The target is mitochondrial amidoxime reducing component 2 from Sauria.

Target sequence: MGFVKIAYPDCSPVMIISEASLEDLNTRLEKKVKIQNFRPNILVTGCSAFEEDSWDEICIGSVEMKGTVGCPRCILTTIDPETGIMDRKEPLETLKSYRLCDLSEQYLYKSSPLFGWYFEDTFFTLTGW

Starting antibody Fv, numbered sequentially along each chain (H: marks heavy, L: light, and target residues have no prefix): VH: DVQLQESGPGLVKPSQSLSLTCTVTGYSINPRYSRNWIRQFPGNKLEWMGYIRYRRPPVYNPSLKSRISITRDTSKNQFFLQLNSVTTEDTATYYCAIYGPTKQYWGQGTLVTVSA VL: DIVLTQSPTIMSVSPGEKVTLTCSASSSLDGYPIYWYQQKPGSSPKVWIYSTSRLASGVPARFSGSGSGTSYSLTISSMEAEDAASYFCLQAKDEPFTFGGGTKLELK

Predicted complex (target, then binder):
């Protein structure tokens, strides 16, 4: 599994998206989007699409982390990061067609689609940082 | 080609326990999706019985809470229903289901009759 | 528990007519989505409309879903013979998840 940092995490939480998840989304879109539309802290490679949704305990370098919640996406993800122009529809509408949460999680996410997953540094929790 | 199949006895005597197995075949479905049991009574009324999720305790319909148990075996790709102390009012078609929000996987259903 | 009421229990409709099936909630769903299922005799329920208004894969475009608060509907713009079935709504805002009592849609 390979890592490409997009933004350095200051601590927790850290938002992770896999390259495979972005590639899968882009197969569904007429106009492709960039990882910067989603602003993850870490982009991972070498896994299947959406595998990060199910990760529990992982290591990134020497840092142990624990999966917490999905990242809900809103209309702001339709803003082109280079131009600032808001599409108002995509990629949000496509995400809503296949990335809505399980019924048991609607109290948390309602109808927001999930793209990316949050992780917390278990080492800092244990040491009291 | 994911399939869910309910299996278990079709006839149960009152006061005994109803035990059903849901077997999932085909490729793996996201383990975070809830594994649910739903029943449909004569007269077509549907009742959600409960679910189990990855690494969380099961959640049950309060109407069944002291009688119901839902468990899973991830190594066999199965999940299970046990309903204790059944009466004739528990006669229904029992469905297992895995809920994704846009795609749901349902078994064909199995009729369980509770009769003396 | 949130009670979903579907009326009438049976609806008979001629081919080509517009059909509106209703689902009333005992309390506001506060922007939480509602689900609709179609069930034909001998088959399990199939999700037909999810997220209040989005059609499941393979559902004909003549179907639509709408609503908010306590009042939701499934509409068929022009009734066809294959649409004869039972339709159930489902809420998952609060546990226990609850289904409506269903409306059996029949072709006249």
């Amino acid at each position: 599994m390979g890592f490409v940092k997009i933004a350095y995490p200051d601590c927790s939480p850290v938002m992770i998206i896999s390259e495979a998840s972005l590639e899968d989304l882009n197969t569904r879109l007429e106009k492709k989007v960039k990882i910067q539309n989603f602003r993850p802290n870490i982009l991972v490679t070498g896994c299947s699409a959406f595998e990060e949704d199910s990760w529990d305990e992982i290591c990134i370098g020497s840092v142990e982390m624990k999966g917490t919640v999905g990242c809900p996406r809103c209309i702001l993800t339709t803003i082109d990061p280079e131009t600032g122009i808001m599409d108002r529809k995509e990629p949000l509408e496509t995400l809503k067609s296949y990335r809505l949460c399980d019924l048991s999680e609607q109290y948390l996410y309602k109808s927001s689609p999930l793209f990316g997953w949050y992780f917390e540094d278990t080492f800092f929790t244990l040491t009291g940082w | 080609d994911v399939q869910l199949q309910e299996s278990g006895p079709g006839l149960v005597k009152p006061s005994q326990s109803l035990s059903l197995t849901c077997t999932v075949t085909g490729y793996s479905i996201n383990p975070r999706y809830s594994r649910n049991w739903i029943r449909q009574f004569p007269g077509n009324k549907l009742e959600w019985m409960g679910y189990i999720r990855y690494r969380r305790p099961p959640v049950y319909n309060p109407s069944l809470k002291s009688r119901i148990s839902i468990t899973r075996d991830t190594s066999k790709n199965q999940f299970f229903l046990q309903l204790n102390s059944v009466t004739t009012e528990d006669t229904a078609t029992y469905y297992c289901a895995i809920y994704g929000p846009t795609k749901q996987y349902w078994g064909q259903g199995t009729l369980v009759t509770v009769s003396a | 528990d949130i009670v979903l009421t579907q009326s009438p229990t049976i609806m008979s409709v001629s081919p080509g007519e517009k059909v509106t099936l209703t689902c009333s909630a005992s309390s506001s769903l506060d922007g939480y989505p509602i689900y609709w299922y179609q069930q034909k005799p001998g088959s399990s329920p199939k999700v037909w409309i999810y997220s209040t208004s989005r059609l499941a894969s393979g559902v004909p475009a003549r179907f639509s879903g709408s609503g908010s608060g306590t009042s939701y509907s499934l509409t068929i713009s022009s009734m066809e013979a294959e649409d004869a079935a039972s339709y159930f709504c489902l809420q998952a805002k609060d546990e226990p998840f609850t289904f409506g009592g269903g409306t059996k849609l029949e072709l006249k």

Every structure and effect described here is a computed prediction, with no experiment to confirm it.

## Variant 1: H:S34E

If H:S34E were made, would binding to the target suffer? Yes, predicted binding suffers, and the starting design stays as the template, the best design so far on which each variant is built.

In CDR-H1, H:S34 hydrogen bonds to D102 through both backbone and side chain. The glutamate variant has no reliable pose. A longer, negative side chain probably fits badly beside this aspartate.

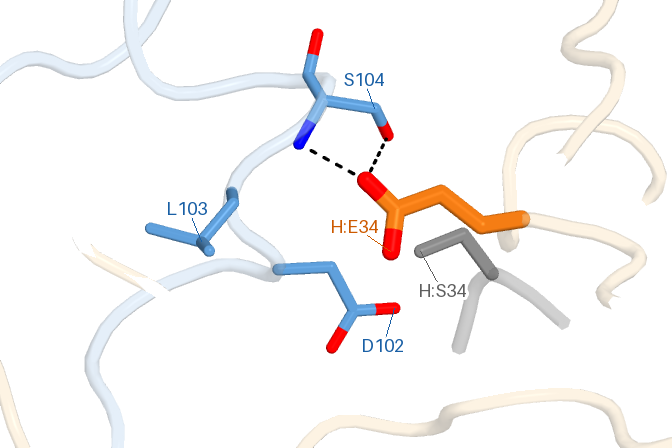
H:S34E near D102, L103 and S104, with the old side chain gray, the new one orange and target residues blue. Only one of the repeated predictions is pictured each time, with dashes for its possible hydrogen bonds; the discussion ignores those that don't recur across predictions.

## Variant 2: H:Y99D

What does H:Y99D do to the interaction? It loosens the modelled interaction, so the mutation is dropped.

H:Y99 in CDR-H3 rests against L103, and with aspartate the complex cannot be placed with confidence. A short, charged group is likely a poor substitute for an aromatic ring against leucine.

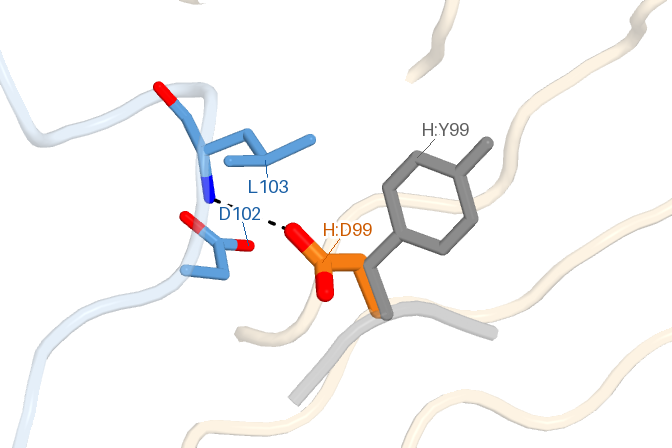
H:Y99D with D102 and L103.

## Variant 3: L:R54Y

Does L:R54Y help or harm binding? It harms predicted binding, and the template stays.

L:R54 in CDR-L2 forms a salt bridge with E93, hydrogen bonds to its backbone and lies against K96. Losing those bonds may matter in this template, but the variant's pose is too uncertain to show what tyrosine does instead.

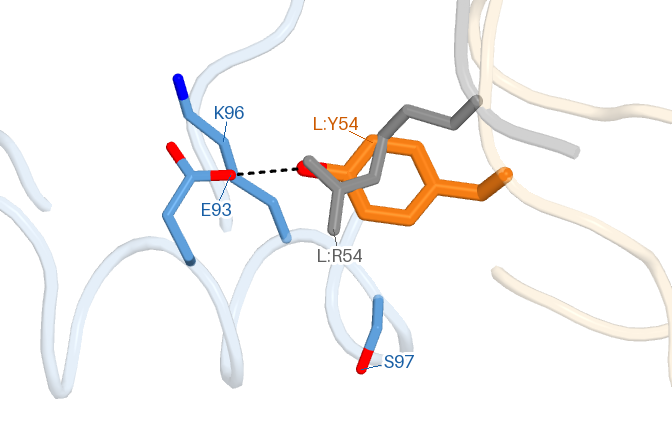
L:R54Y with E93, K96 and S97.

## Variant 4: H:P101I

Should H:P101I be considered a downgrade from the template? No, it is a predicted upgrade and becomes the new template.

In CDR-H3, the proline touches only L100, whereas isoleucine reaches R99 as well. Elsewhere, H:N30 gains a hydrogen bond to the D53 backbone and contact with S54, and H:R32 forms a salt bridge with D56. H:R53 and H:R55 lose their packing on S104 and D56, respectively. Added nonpolar reach and a freer backbone may let the heavy chain settle better.

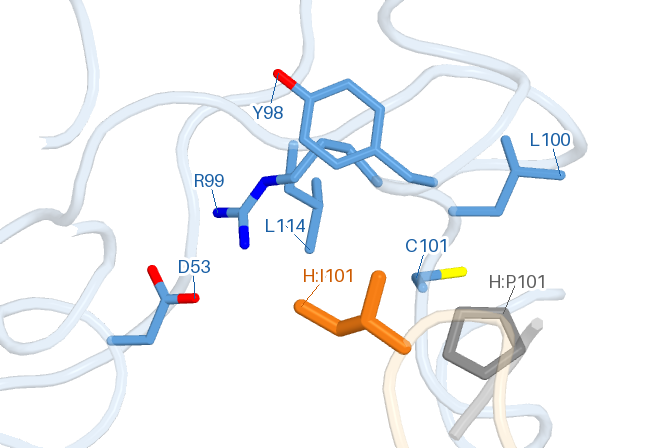
H:P101I with R99, L100 and nearby target residues, the old binder laid onto the new pose.

## Variant 5: L:E95Q

Does L:E95Q leave binding intact? No, it impairs computed binding and is set aside.

Neither residue makes lasting contact with the target from this CDR-L3 position. Yet the new H:N30 contacts and the salt bridge from H:R32 to D56 disappear. The effect seems indirect, and the contacts do not reveal how it travels.

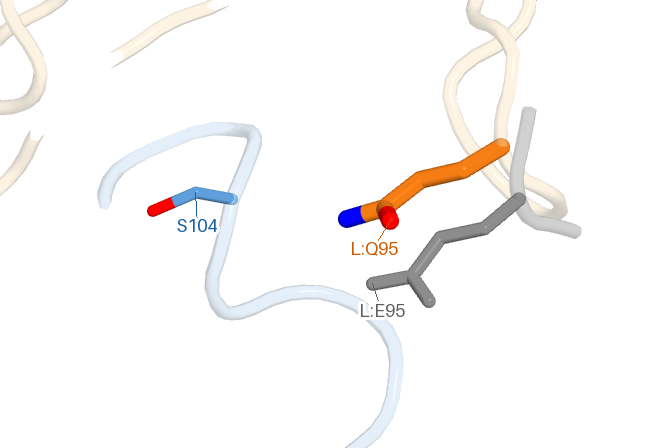
L:E95Q with S104.

## Variant 6: L:R54Y

If L:R54Y were made in the template carrying H:P101I, would binding suffer? No, predicted binding actually improves, and the mutation is kept.

Tyrosine replaces the salt bridge to E93 with a hydrogen bond, keeps contact with K96 and adds S97, although L:Y50 loses its contacts with S97 and L100. The ring may suit this helical surface by packing while still offering a polar tip. The same mutation hurt before H:P101I, so its value depends on the rest of the binder.

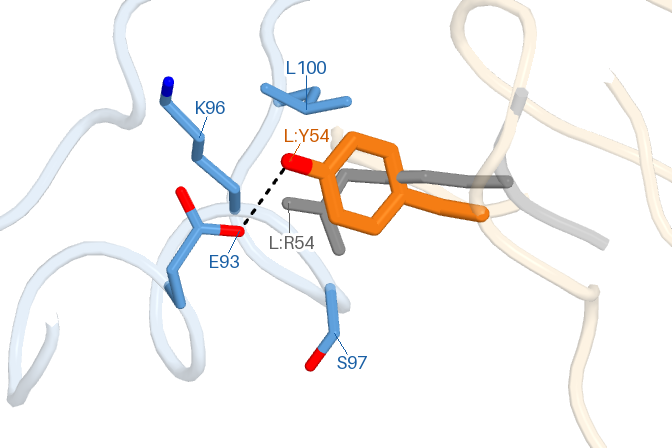
L:R54Y with E93, K96, S97 and L100.

## Variant 7: H:Y54H/L:P33T

What does H:Y54H/L:P33T do to the interaction? It tightens the modelled interaction, and both mutations join the template.

In CDR-H2, H:Y54 packs against D56 and hydrogen bonds to it, while histidine only grazes it. In CDR-L1, L:P33 simply leans on Q106, whereas threonine hydrogen bonds to it through backbone and side chain. H:I101 gains L114, but L:Y35 lets go of Q106 and L:D30 of K110. Threonine supplies a backbone NH and a hydroxyl that proline lacks, a plausible benefit, though neither mutation is tested alone.

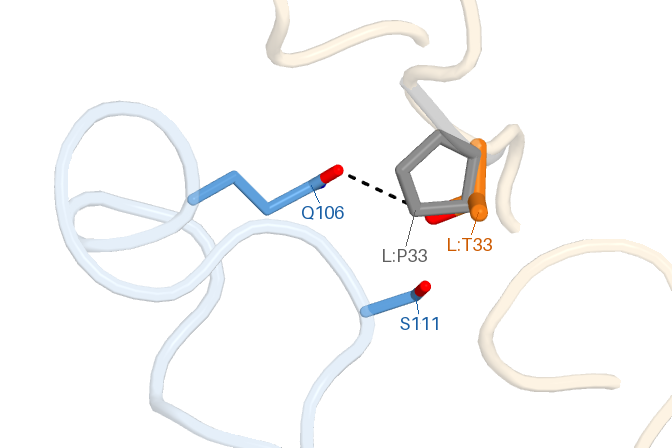
L:P33T with Q106 and S111.

## Variant 8: L:Y35Q/L:A92W

Does L:Y35Q/L:A92W help or harm binding? It harms predicted binding greatly, and neither mutation is kept.

L:Y35 in CDR-L1 and L:A92 in CDR-L3 both touch L103, as do their replacements. Tryptophan even adds a hydrogen bond to the L103 backbone and contact with S104, but L:F97 loses S104 and H:I101 loses L114. Crowding by tryptophan or loss of the tyrosine ring could be responsible.

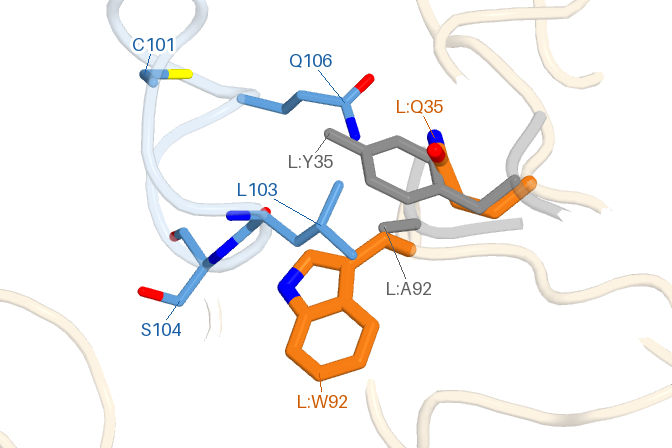
L:Y35Q/L:A92W with C101, L103, S104 and Q106.

## Variant 9: H:R53D/L:Y35M

Is H:R53D/L:Y35M a downgrade from the template? Yes, a large predicted downgrade, so the template stands.

H:R53 in CDR-H2 only brushes S104, E105 and Y107, and aspartate brushes just S104. Methionine keeps the L:Y35 contact with L103. H:R56 and L:Y50 gain contacts, but H:R32 loses its hold on D56 and G67. Reversing a charge near E105 may be unfavorable, although this is also another variant lacking the L:Y35 ring, and the two causes cannot be separated.

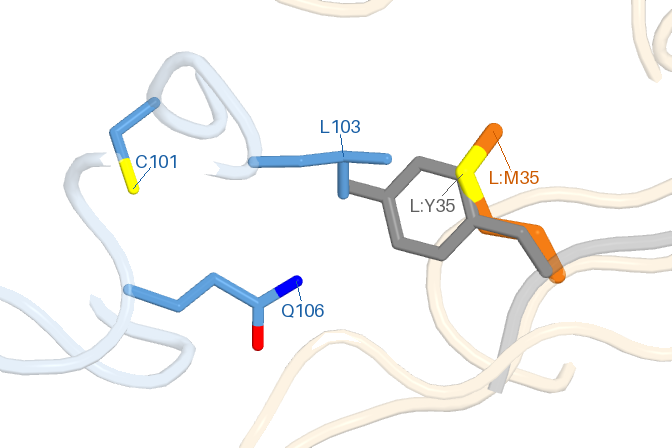
L:Y35M with C101, L103 and Q106.

## Variant 10: H:Q104E

Does H:Q104E leave binding intact? Yes, and it improves computed binding, so it enters the template.

Glutamine and glutamate alike make only glancing contact with L103 from this CDR-H3 position. The mutation adds a negative charge with little change in shape, and the contacts do not explain the gain.

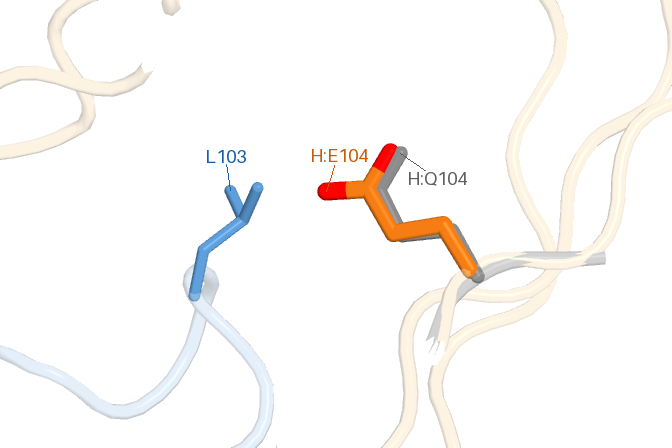
H:Q104E with L103.

## Variant 11: H:G100F

If H:G100F were made, would binding suffer? Yes, predicted binding suffers badly, and glycine stays.

H:G100 in CDR-H3 lies at the fringe of L100, C101 and D102. Phenylalanine instead reaches D53 and W117. H:R53 shifts from Y107 to D102 and S104, while the hydrogen bonds from H:N30 to D53 and from the H:S34 backbone to D102 vanish. The ring probably needs more room than is available and displaces its neighbors.

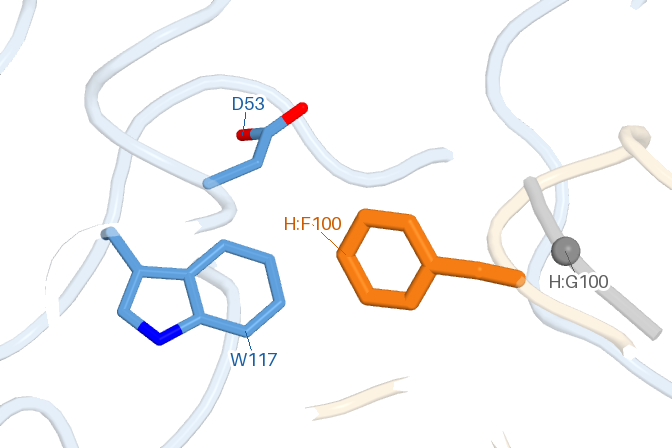
H:G100F with D53 and W117.

## Variant 12: H:S34T

What does H:S34T do to the interaction? It loosens the modelled interaction and is not carried forward.

Threonine retains a hydroxyl, yet both of serine's hydrogen bonds to D102 go, leaving only faint contact with D102 and S104. Even one extra methyl group seems to spoil the geometry.

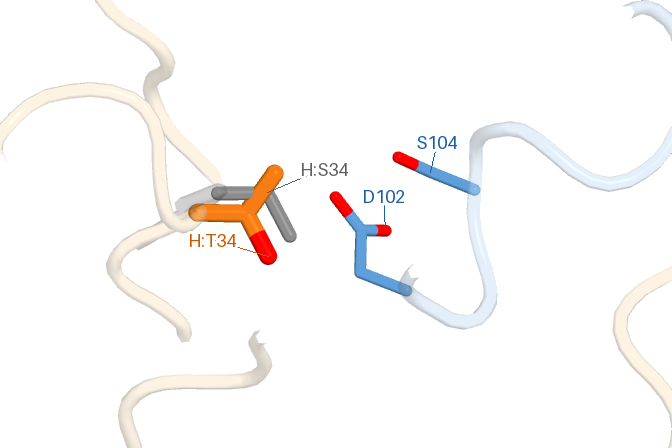
H:S34T with D102 and S104.

## Variant 13: H:R55K/H:I101V

Does H:R55K/H:I101V help or harm binding? It does substantial harm to predicted binding, so the template is unchanged.

H:R55 in CDR-H2 forms salt bridges with D56 and E57, but lysine holds only D56. Valine keeps R99 and trades isoleucine's contact with W117 for L100. Next door, H:T102 loses its hydrogen bonds to the R99 and L100 backbone. Both swaps look conservative, and either the narrower charged group or the shorter nonpolar one could be at fault.

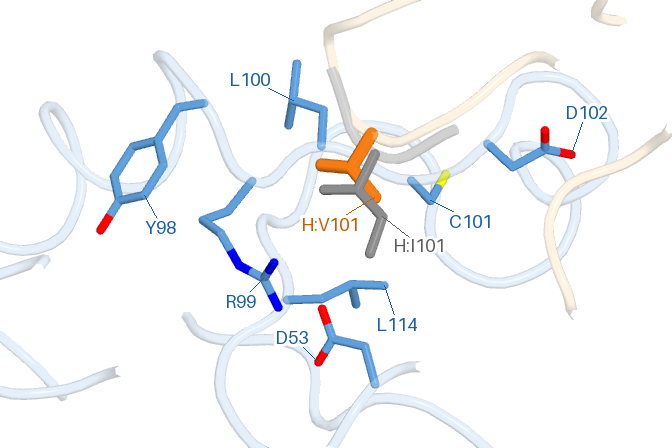
H:I101V with R99, L100 and nearby target residues.

## Variant 14: H:R32F

Should H:R32F count as a downgrade from the template? Yes, it is a steep predicted downgrade and is discarded.

From CDR-H1, H:R32 hydrogen bonds to the backbones of D53, W55 and G67 and packs against G67 and W117. Phenylalanine touches S54 and W117 but cannot donate those bonds. H:R55 picks up the G67 backbone while losing E57. This site appears to need arginine's several donors more than an aromatic surface.

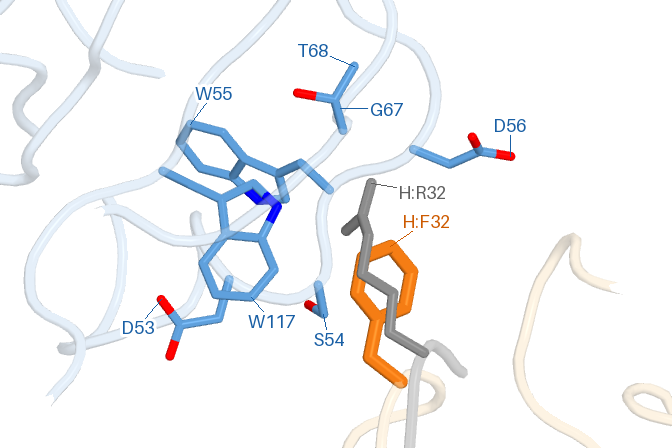
H:R32F with D53, S54, W55, G67, W117 and their neighbors.

## Variant 15: H:S34Y

Does H:S34Y leave binding intact? No, it severely impairs computed binding, and serine remains.

Serine bonds twice to D102, whereas the tyrosine variant yields no dependable pose. Glutamate, threonine and tyrosine differ in chemistry but are all larger than serine, which suggests that space is the shared problem.

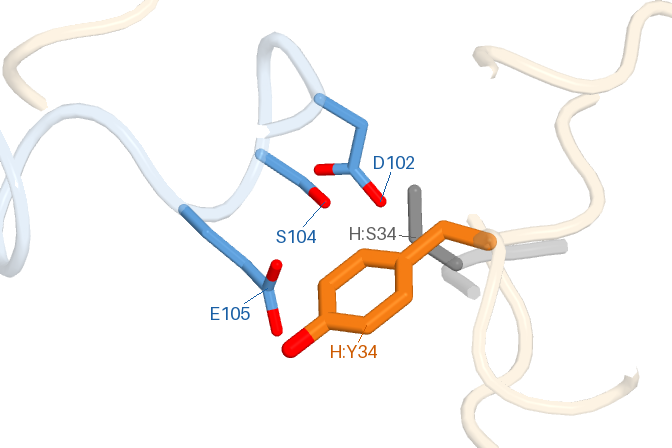
H:S34Y with D102, S104 and E105.

## Variant 16: H:N30E/H:T102I

If H:N30E/H:T102I were made, would binding suffer? Yes, predicted binding falls sharply, and both mutations are dropped.

H:N30 in CDR-H1 bonds to the D53 backbone and touches S54. H:T102 in CDR-H3 packs on Y98 and hydrogen bonds to the backbone from Y98 to L100. No trustworthy pose emerges for the variant. Glutamate brings negative charge toward an acidic patch and isoleucine removes a hydroxyl, so either could explain the loss.

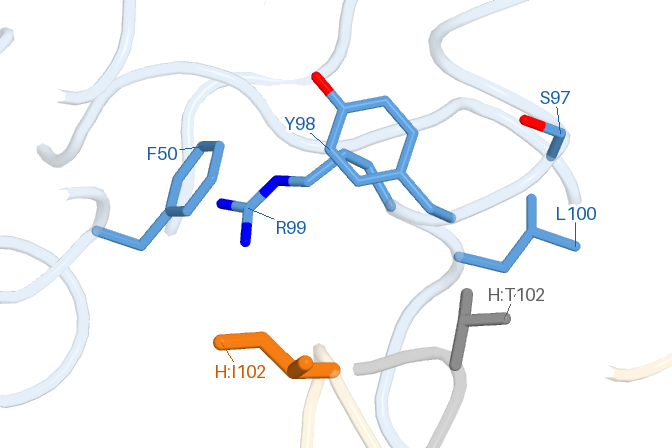
H:T102I with S97, Y98, R99, L100 and F50, the variant laid onto the earlier design's pose.

## Variant 17: H:I101F

What does H:I101F do to the interaction? It greatly loosens the modelled interaction, so isoleucine stays.

Isoleucine touches R99 and W117, while phenylalanine spreads across R99, L100, C101 and L114. H:Y99 gains contact with D102, but H:S34 loses both bonds to that residue and H:T102 loses its bond to R99. The broader packing apparently comes at the cost of more valuable hydrogen bonds.

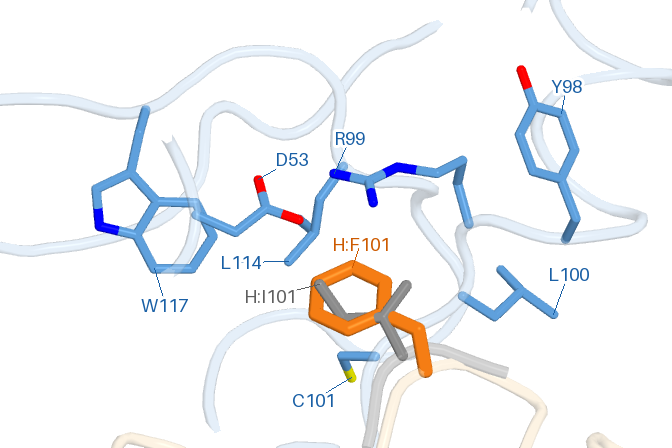
H:I101F with R99, L100, C101, L114, W117 and their neighbors.

## The resulting design

The best design carries H:Y54H/H:P101I/H:Q104E/L:P33T/L:R54Y. It is predicted to bind far better than the starting design, and its interface is modelled with confidence.

Final sequence: VH: DVQLQESGPGLVKPSQSLSLTCTVTGYSINPRYSRNWIRQFPGNKLEWMGYIRHRRPPVYNPSLKSRISITRDTSKNQFFLQLNSVTTEDTATYYCAIYGITKEYWGQGTLVTVSA VL: DIVLTQSPTIMSVSPGEKVTLTCSASSSLDGYTIYWYQQKPGSSPKVWIYSTSYLASGVPARFSGSGSGTSYSLTISSMEAEDAASYFCLQAKDEPFTFGGGTKLELK

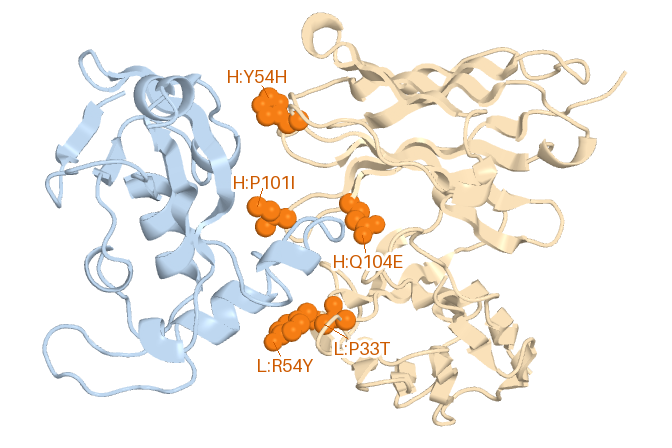
The whole final complex, with the target pale blue, the binder pale orange and side chains that differ from the start as orange spheres.

## What this target wants

The predictions favor a binder built around the target loop from Y98 to E105. D102 wants a small hydrogen-bonding partner, H:S34, and the backbone from Y98 to L100 pairs with H:T102. L103 is surrounded by aromatic and nonpolar groups from H:Y99, L:Y35, L:L90, L:A92 and L:F97. Between R99 and W117, isoleucine at H:101 fares better than proline or phenylalanine.

On the acidic side, the models favor arginine at H:32 for the backbones of D53, W55 and G67. H:R55 pairs with D56 and E57, H:R53 with E105, and H:N30 and H:H54 add hydrogen bonds. On the light chain, L:T33 bonds to Q106, L:Y32 covers Q106, Y107 and K110, and tyrosine at L:54 suits E93 and K96 once H:I101 is present. Glutamate is preferred to glutamine at H:104 and L:95, for reasons the contacts leave open.

The predictions argue against enlarging H:S34, putting a bulky ring at H:100 or H:101, replacing H:Y99 with an acid, or removing the donors of H:R32. Extra packing tends not to pay when it displaces the hydrogen bonds to D102 and the target's backbone.